The target is a bacterial DUF3467 domain-containing protein.

Target sequence: MSDQPQNPQIEIEIDDETAKGRYSNLALISHSETEFLIDFTMLQPQPRKTKVHTRIISSPVHLKRLLWALQDNLAKFEERFGEIPAGRKPGADASENGNPGRFYQ

Starting minibinder sequence: GEIDIIADLGSDPAEAAAEIEVLIDIVDEFNAQGFEVNLYIYIEDDGEVSVREYQFKENASEELEELIRELQ

This is the structural model for those sequences.
Amino acid sequence: MSDQPQNPQIEIEIDDETAKGRYSNLALISHSETEFLIDFTMLQPQPRKTKVHTRIISSPVHLKRLLWALQDNLAKFEERFGEIPAGRKPGADASENGNPGRFYQ
Amino acid sequence: GEIDIIADLGSDPAEAAAEIEVLIDIVDEFNAQGFEVNLYIYIEDDGEVSVREYQFKENASEELEELIRELQ
Repeated sequence: MSDQPQNPQIEIEIDDETAKGRYSNLALISHSETEFLIDFTMLQPQPRKTKVHTRIISSPVHLKRLLWALQDNLAKFEERFGEIPAGRKPGADASENGNPGRFYQ
Repeated sequence: GEIDIIADLGSDPAEAAAEIEVLIDIVDEFNAQGFEVNLYIYIEDDGEVSVREYQFKENASEELEELIRELQ
């Protein structure tokens, strides 16, 4: 189990502060023609202010590949631990948030 | 431009209401910068999760204050 491929001088280092990680319950996603921007923050009831604690900038190609990897990893997670109860996926005919199903209002 | 915002609210109604107030400020700021905002709010109540979907070009407070009233 210790037979590592000999990859010349590739080390992944992480400093202690980064290793602690940051919890996020709010994500903001936007793009230009050349880049995607993903901002993560922690939404709290107090104070009435929030700061982005993490900004990721990615190319469109890399972001699409990341999405595929995330989907696969989530599928593996659910295979082992059961379905994640994340609620209803947005946009799947669940547009009636109130009275009557307005289509595209 | 356009921005998607995804928020998981706390399950306590008072905390969720305060969090929605912060969301109003965030959406208004992006609208003022010229962004259309697609907002997805996930709310947990008694173990069930629902989503509220909004599109804002302005005046997020009108609809989001109504959501606050519904949660209380």

All structures and binding effects described here are model predictions, and experiments might show something different.

The first trial, E19L/L23W, ranks far worse than the starting binder. On the binder's first helix, L19 keeps the contacts of E19 with target L43, Q44 and P45, while W23 reaches target L26 as well as L43. Binder E15 and I26 lose target P45 and T50, perhaps because the bulky tryptophan displaces the helix. The trial also carries Y54L, which has no steady target contact, and no mutation can be singled out.

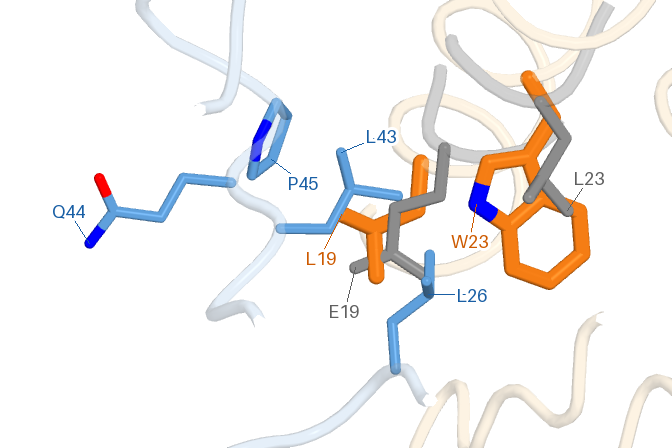
E19L and L23W near target L26, L43, Q44 and P45, with old side chains in gray, new ones in orange and target residues in blue. Here and below, any dashes link polar atoms that lie close in one sampled model; some don't hold up in repeat predictions, and the text doesn't count them.

Q55E is predicted to be harmless. Neither side chain at this position on the binder's third strand holds a steady contact with the target, which may be why the added charge matters little. The parent, meaning the best design so far, remains the starting sequence.

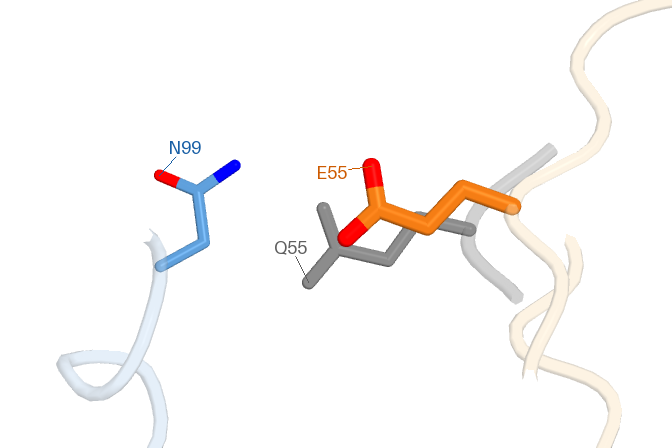
Q55E near target N99.

V49S, on the same strand, ranks level with the parent and is not kept. Valine rests against target A86 and G87, whereas the small, polar serine only grazes P85. The pose shifts: binder Y42 and E53 leave target P90 for the R88 backbone and G87, respectively, and these new contacts may offset the losses.

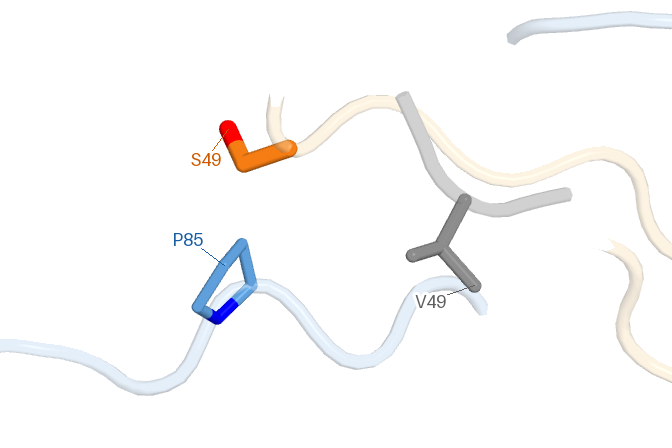
V49S near target P85, with the old binder laid onto the new pose.

D8M/F30Y/E53D leaves the ranking essentially unchanged, and the parent stays. Binder position 8 pairs with target N25 through its main chain, which methionine can do as well as aspartate, and Y30 covers target L28 as phenylalanine did. The shorter D53 gives up target P90 but forms a salt bridge with R88 and a main-chain hydrogen bond with R102.

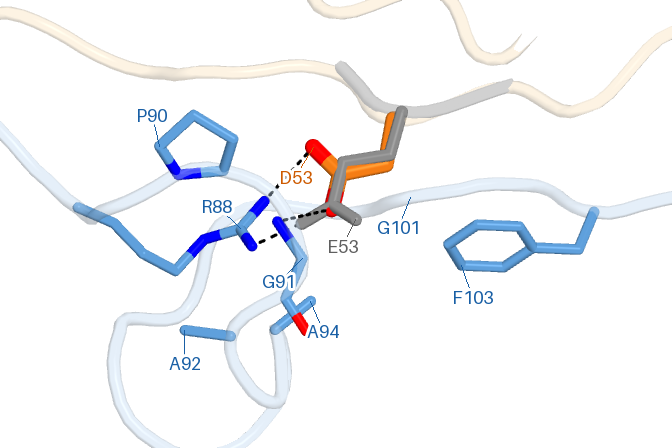
E53D with target R88, P90, G91 and nearby residues.

V51L ranks better and becomes the parent. Valine on the third strand only brushes target R88 and P90, while the longer leucine packs against R88, probably along the nonpolar part of its side chain. Binder Y42 also gains a hydrogen bond to the R88 backbone, and E53 a salt bridge with its charged end. This single mutation appears to help the binder gather around the arginine.

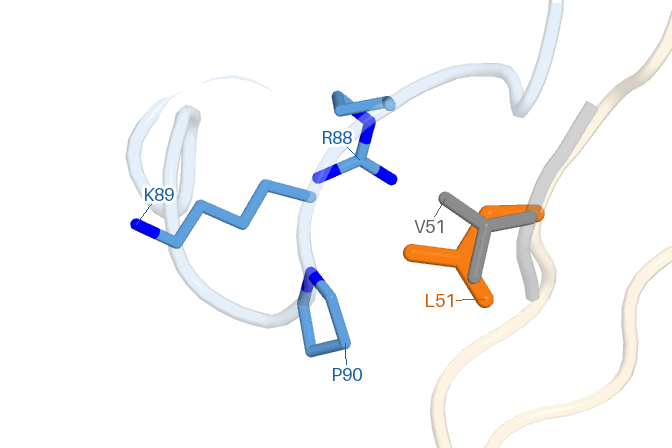
V51L beside target R88, K89 and P90.

E21D/Y42L/Y54R is strongly disfavored by the calculation. The shorter D21 keeps a backbone hydrogen bond with target R48 but loses the glutamate's packing and salt bridge. On the second strand, L42 lies against target A86 and, lacking a hydroxyl, loses the tyrosine's bond to the R88 backbone. Position 54 has no steady contact before or after. Weaker engagement of both target arginines plausibly explains the drop.

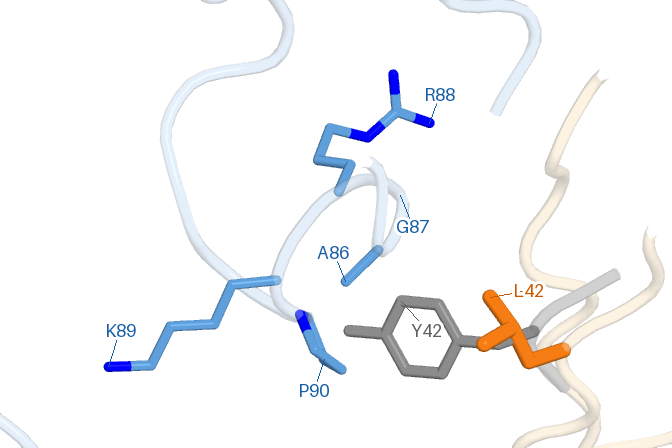
Y42L beside target residues A86 to P90.

The next trial, A18R/Y42L/E63P, ranks worse. Binder R18 touches target P45 as alanine did, and L42 again trades the R88 hydrogen bond for contact with A86. P63 loses the glutamate's contact with target Q105 and puts a proline in the second helix, which may distort it. The binder's E21 salt bridge to target R48 and L51 packing on target R88 also disappear, so there are several possible causes.

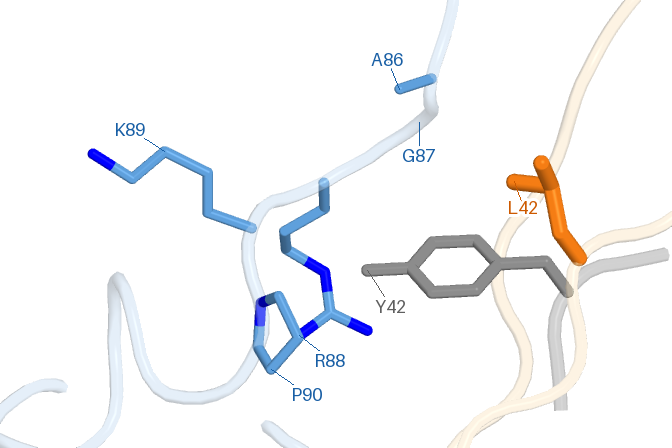
Y42L with target A86, G87, R88, K89 and P90.

G1Q/E19K/R52Y is predicted to be helpful, and all three mutations are carried forward. Q1 makes no steady contact. K19 lies along target L43, Q44 and P45, as glutamate did, but with the opposite charge. On the third strand, Y52 packs against target P100, which arginine did not engage, and binder L51 adds a backbone hydrogen bond with target R88. The lysine and the tyrosine are both candidates for the gain.

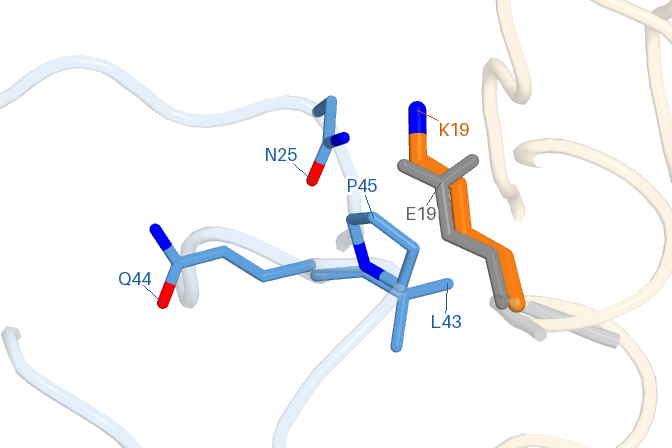
E19K near target N25, L43, Q44 and P45.

With I6L/A18G/K19R, the design ranks about the same, so the parent is retained. Binder position 6 keeps its main-chain pairing with target A27. Glycine at 18 nearly loses target P45, while R19 preserves the lysine's packing and adds a hydrogen bond to the target L43 backbone. A long, basic side chain seems acceptable at 19, although opposing effects may cancel here.

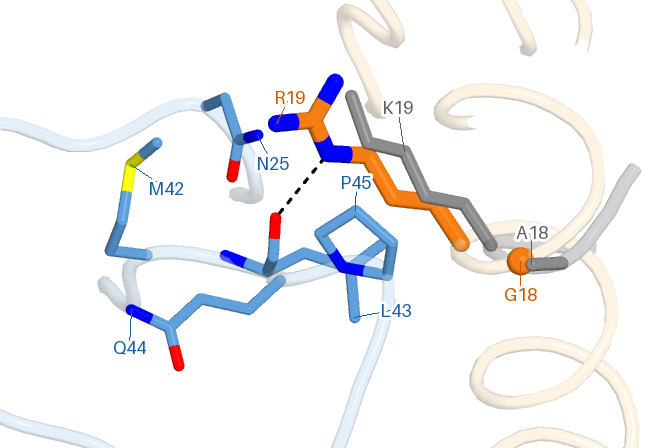
K19R and A18G near target N25 and M42 to P45.

I5Y/V22L/E70M ranks far worse than the parent. On the first strand, Y5 adds target A27 to the L26 and L28 contacts of isoleucine. L22 retains only target L43, losing the valine's contacts with R48 and T50, and neighboring binder K19 and E21 lose some of their hold too. The uncharged M70 gives up a salt bridge with target R102. Leucine's shape may fit poorly at 22, but that effect is not isolated.

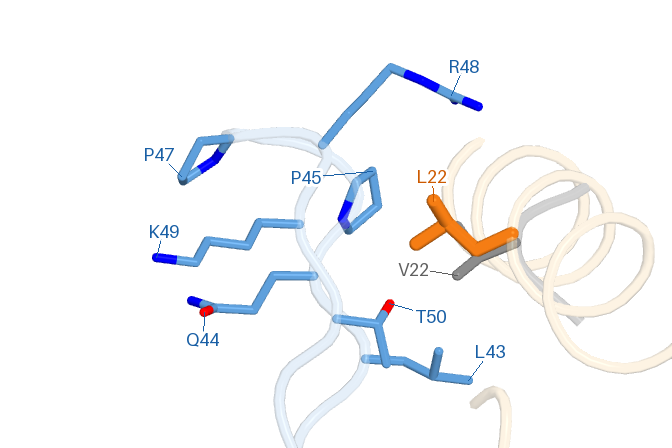
V22L among target L43, R48, T50 and nearby residues.

I5L/V22I/N59K is favored by the calculation and becomes the new parent. Binder L5 keeps target L26 and L28, and the loop residue K59 has no steady contact. Unlike leucine, I22 preserves the valine's contacts with target L43, R48 and T50, possibly because it shares valine's branching close to the backbone. Binder L23 now reaches target L26, while D8 and L51 each shed a backbone hydrogen bond. Closer hydrophobic packing may account for the gain.

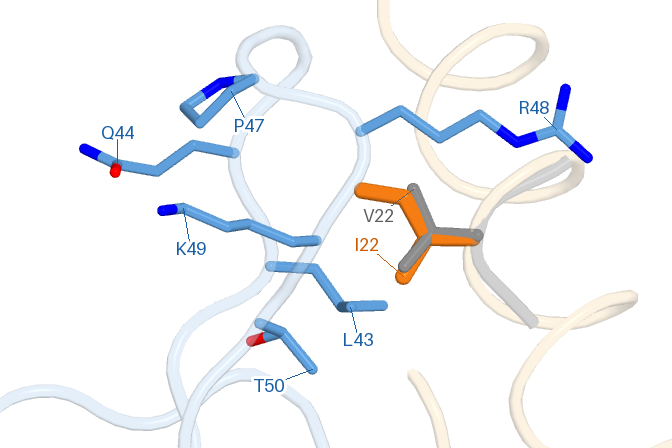
V22I among target L43, R48, T50 and nearby residues.

D8E/L23F/F56K is predicted to be very harmful. Binder E8 maintains main-chain pairing with target N25, but F23 touches only target L26, where leucine bridged L26 and L43. Position 56 has no steady contact, though replacing its phenylalanine with lysine could disturb the binder's own core. New contacts with target P90, P100 and R102 do not compensate. As with tryptophan, an aromatic ring at 23 accompanies a large drop.

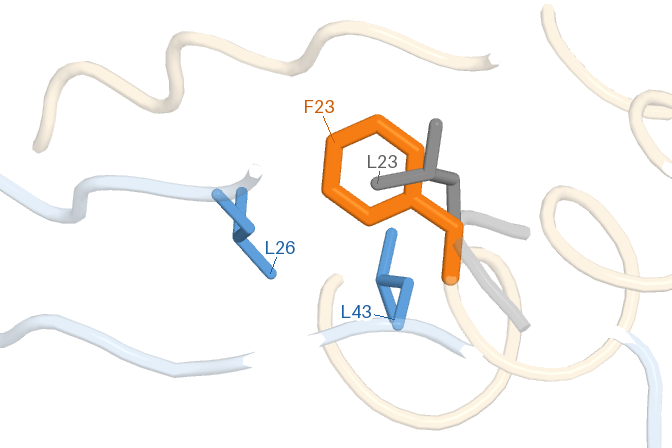
L23F beside target L26 and L43.

D25E/F30I/E63D ranks below the parent. Binder E25 keeps the salt bridge with target R48, and position 63 makes only glancing contact either way. The smaller I30 scarcely reaches target L28, which binder I3 also loses, and binder E21 loses its backbone hydrogen bond with target R48. These combined losses may explain the decline.

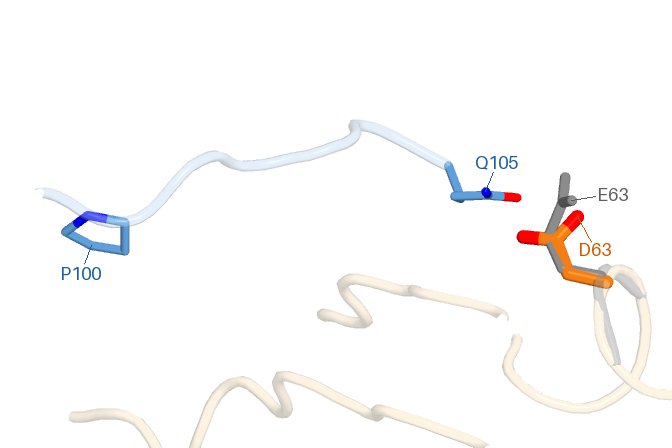
E63D near target P100 and Q105.

For A18V/K19Q/Y42K, the ranking is much worse. Binder V18 still meets target P45. Q19 hydrogen-bonds to the target L43 backbone, as arginine did, but no longer packs against Q44 or P45. K42 loses the tyrosine's bond to target R88 and gains nothing in return, and binder I22 comes away from target T50. Both the helix and the sheet appear to lose their hold.

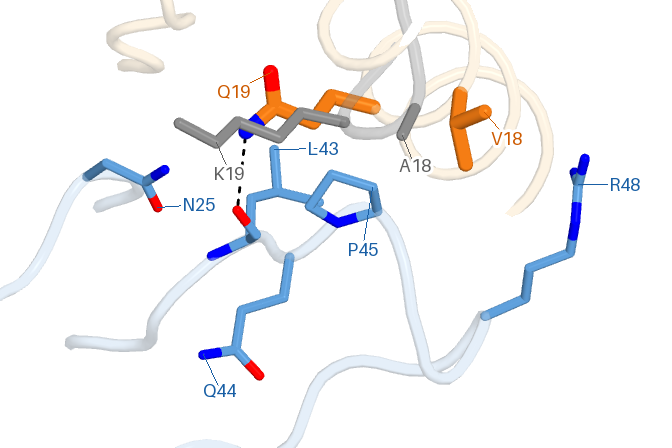
K19Q and A18V near target N25, L43, Q44, P45 and R48.

L9K/K19L/E70Q is disfavored. Loop position 9 remains at the margin of the interface, and L19 keeps the lysine's packing partners without its charge. Neutral Q70 loses the salt bridge with target R102, as methionine did, and binder I22 loses target L43. Added contacts with target G87, F103 and Y104 do not make up the difference.

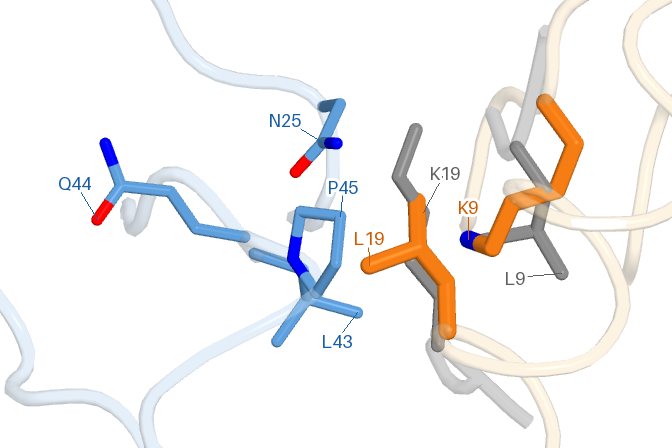
K19L and L9K near target N25, L43, Q44 and P45.

Q55S is predicted to be harmless and is not adopted. Like glutamine and glutamate, serine forms no steady target contact here, suggesting that this binder position tolerates various polar side chains.

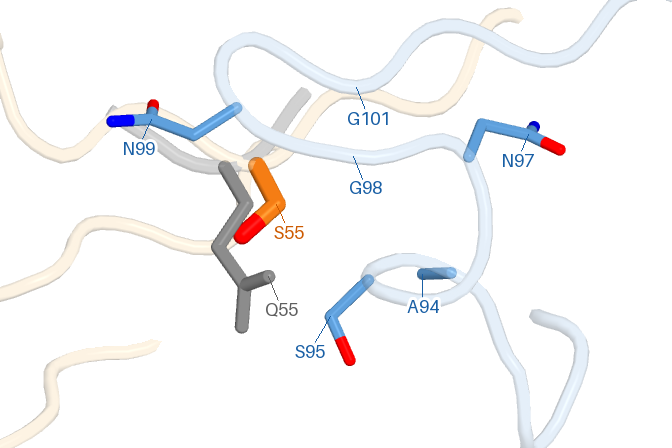
Q55S near target A94, S95, N97, G98, N99 and G101.

K19V/I22V/Q55N ranks worse. Binder V19 still packs against target L43, Q44 and P45, but the return to valine at 22 now leaves only the contact with target R48. Binder E15 loses target P45, while N55 picks up target F103. Shortening two side chains on one face of the helix may loosen its fit.

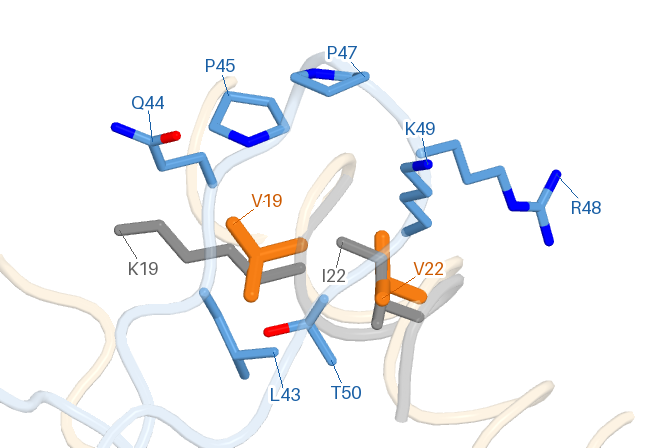
I22V and K19V near target L43 to P45 and P47 to T50.

K19F is predicted to be harmful. Phenylalanine meets the same target residues as lysine, L43, Q44 and P45, so the contacts do not explain the result. This single mutation does show a computed preference for lysine, perhaps for its flexibility or charge, in keeping with the poorer designs that carry leucine or valine here.

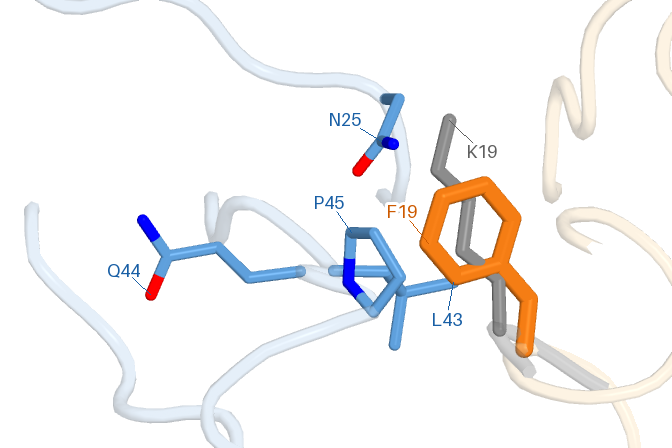
K19F near target N25, L43, Q44 and P45.

I6M/F30L/E66Y ranks on a par with the parent, which is retained. Binder M6 preserves main-chain pairing with target A27. L30 makes only light contact with target L28, Y66 loses the glutamate's packing and salt bridge with target R102, and binder L51 gains target P90. Neither full contact at 30 nor the salt bridge at 66 appears essential.

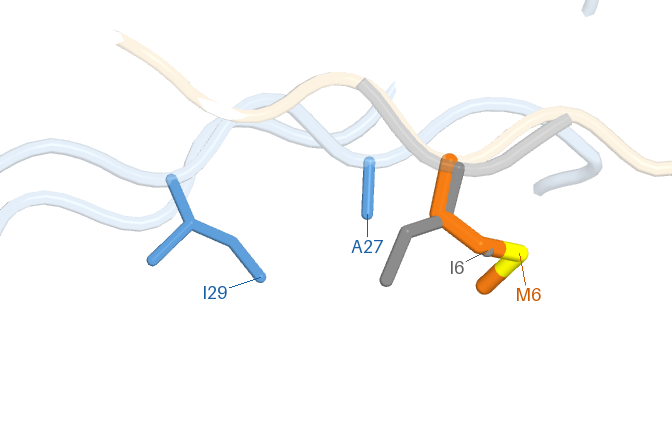
I6M beside target A27 and I29.

The best design comes from I5L/V22I/N59K and carries G1Q/I5L/E19K/V22I/V51L/R52Y/N59K relative to the start. It ranks far better than the starting binder, and its interface is predicted with confidence, although Y52 no longer shows a steady contact with target P100.

Final minibinder sequence: QEIDLIADLGSDPAEAAAKIEILIDIVDEFNAQGFEVNLYIYIEDDGEVSLYEYQFKEKASEELEELIRELQ

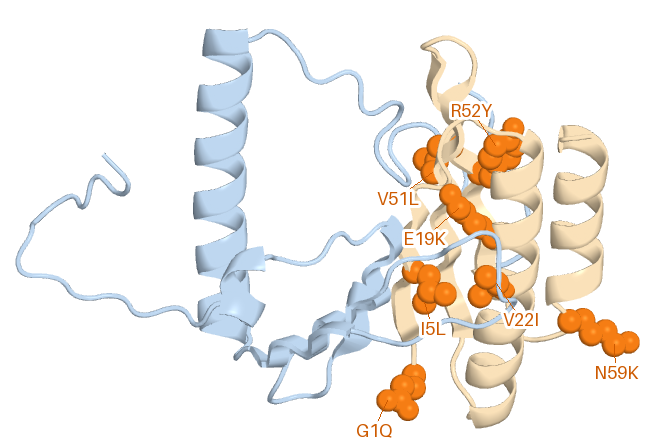
The final complex, with the target in pale blue, the binder in pale orange and the side chains that differ from the start as orange spheres.

The predictions favor a binder whose first strand pairs through the main chain at positions 4, 6 and 8 with target I29, A27 and N25. Side chains at 6 and 8 can vary, while aliphatic residues at 3 and 5 cover target L28 and L26. On the first helix, the favored pattern is lysine, or possibly arginine, at 19 along target L43 to P45, isoleucine at 22 against L43, R48 and T50, and leucine at 23 between L26 and L43. Glutamate at 21 and an acid at 25 pair with target R48.

At target R88, the calculation favors leucine at binder position 51, supported by a hydrogen-bonding tyrosine at 42 and an acid at 53. Glutamate at 70 pairs with target R102 and seems more important than the one at 66.

The predictions argue against hydrophobic residues at 19, leucine at 22, aromatic rings at 23, shortening E21, and replacing Y42 or E70. Of these warnings, only K19F rests on a single mutation, as does V51L among the gains; the others are inferred from combinations.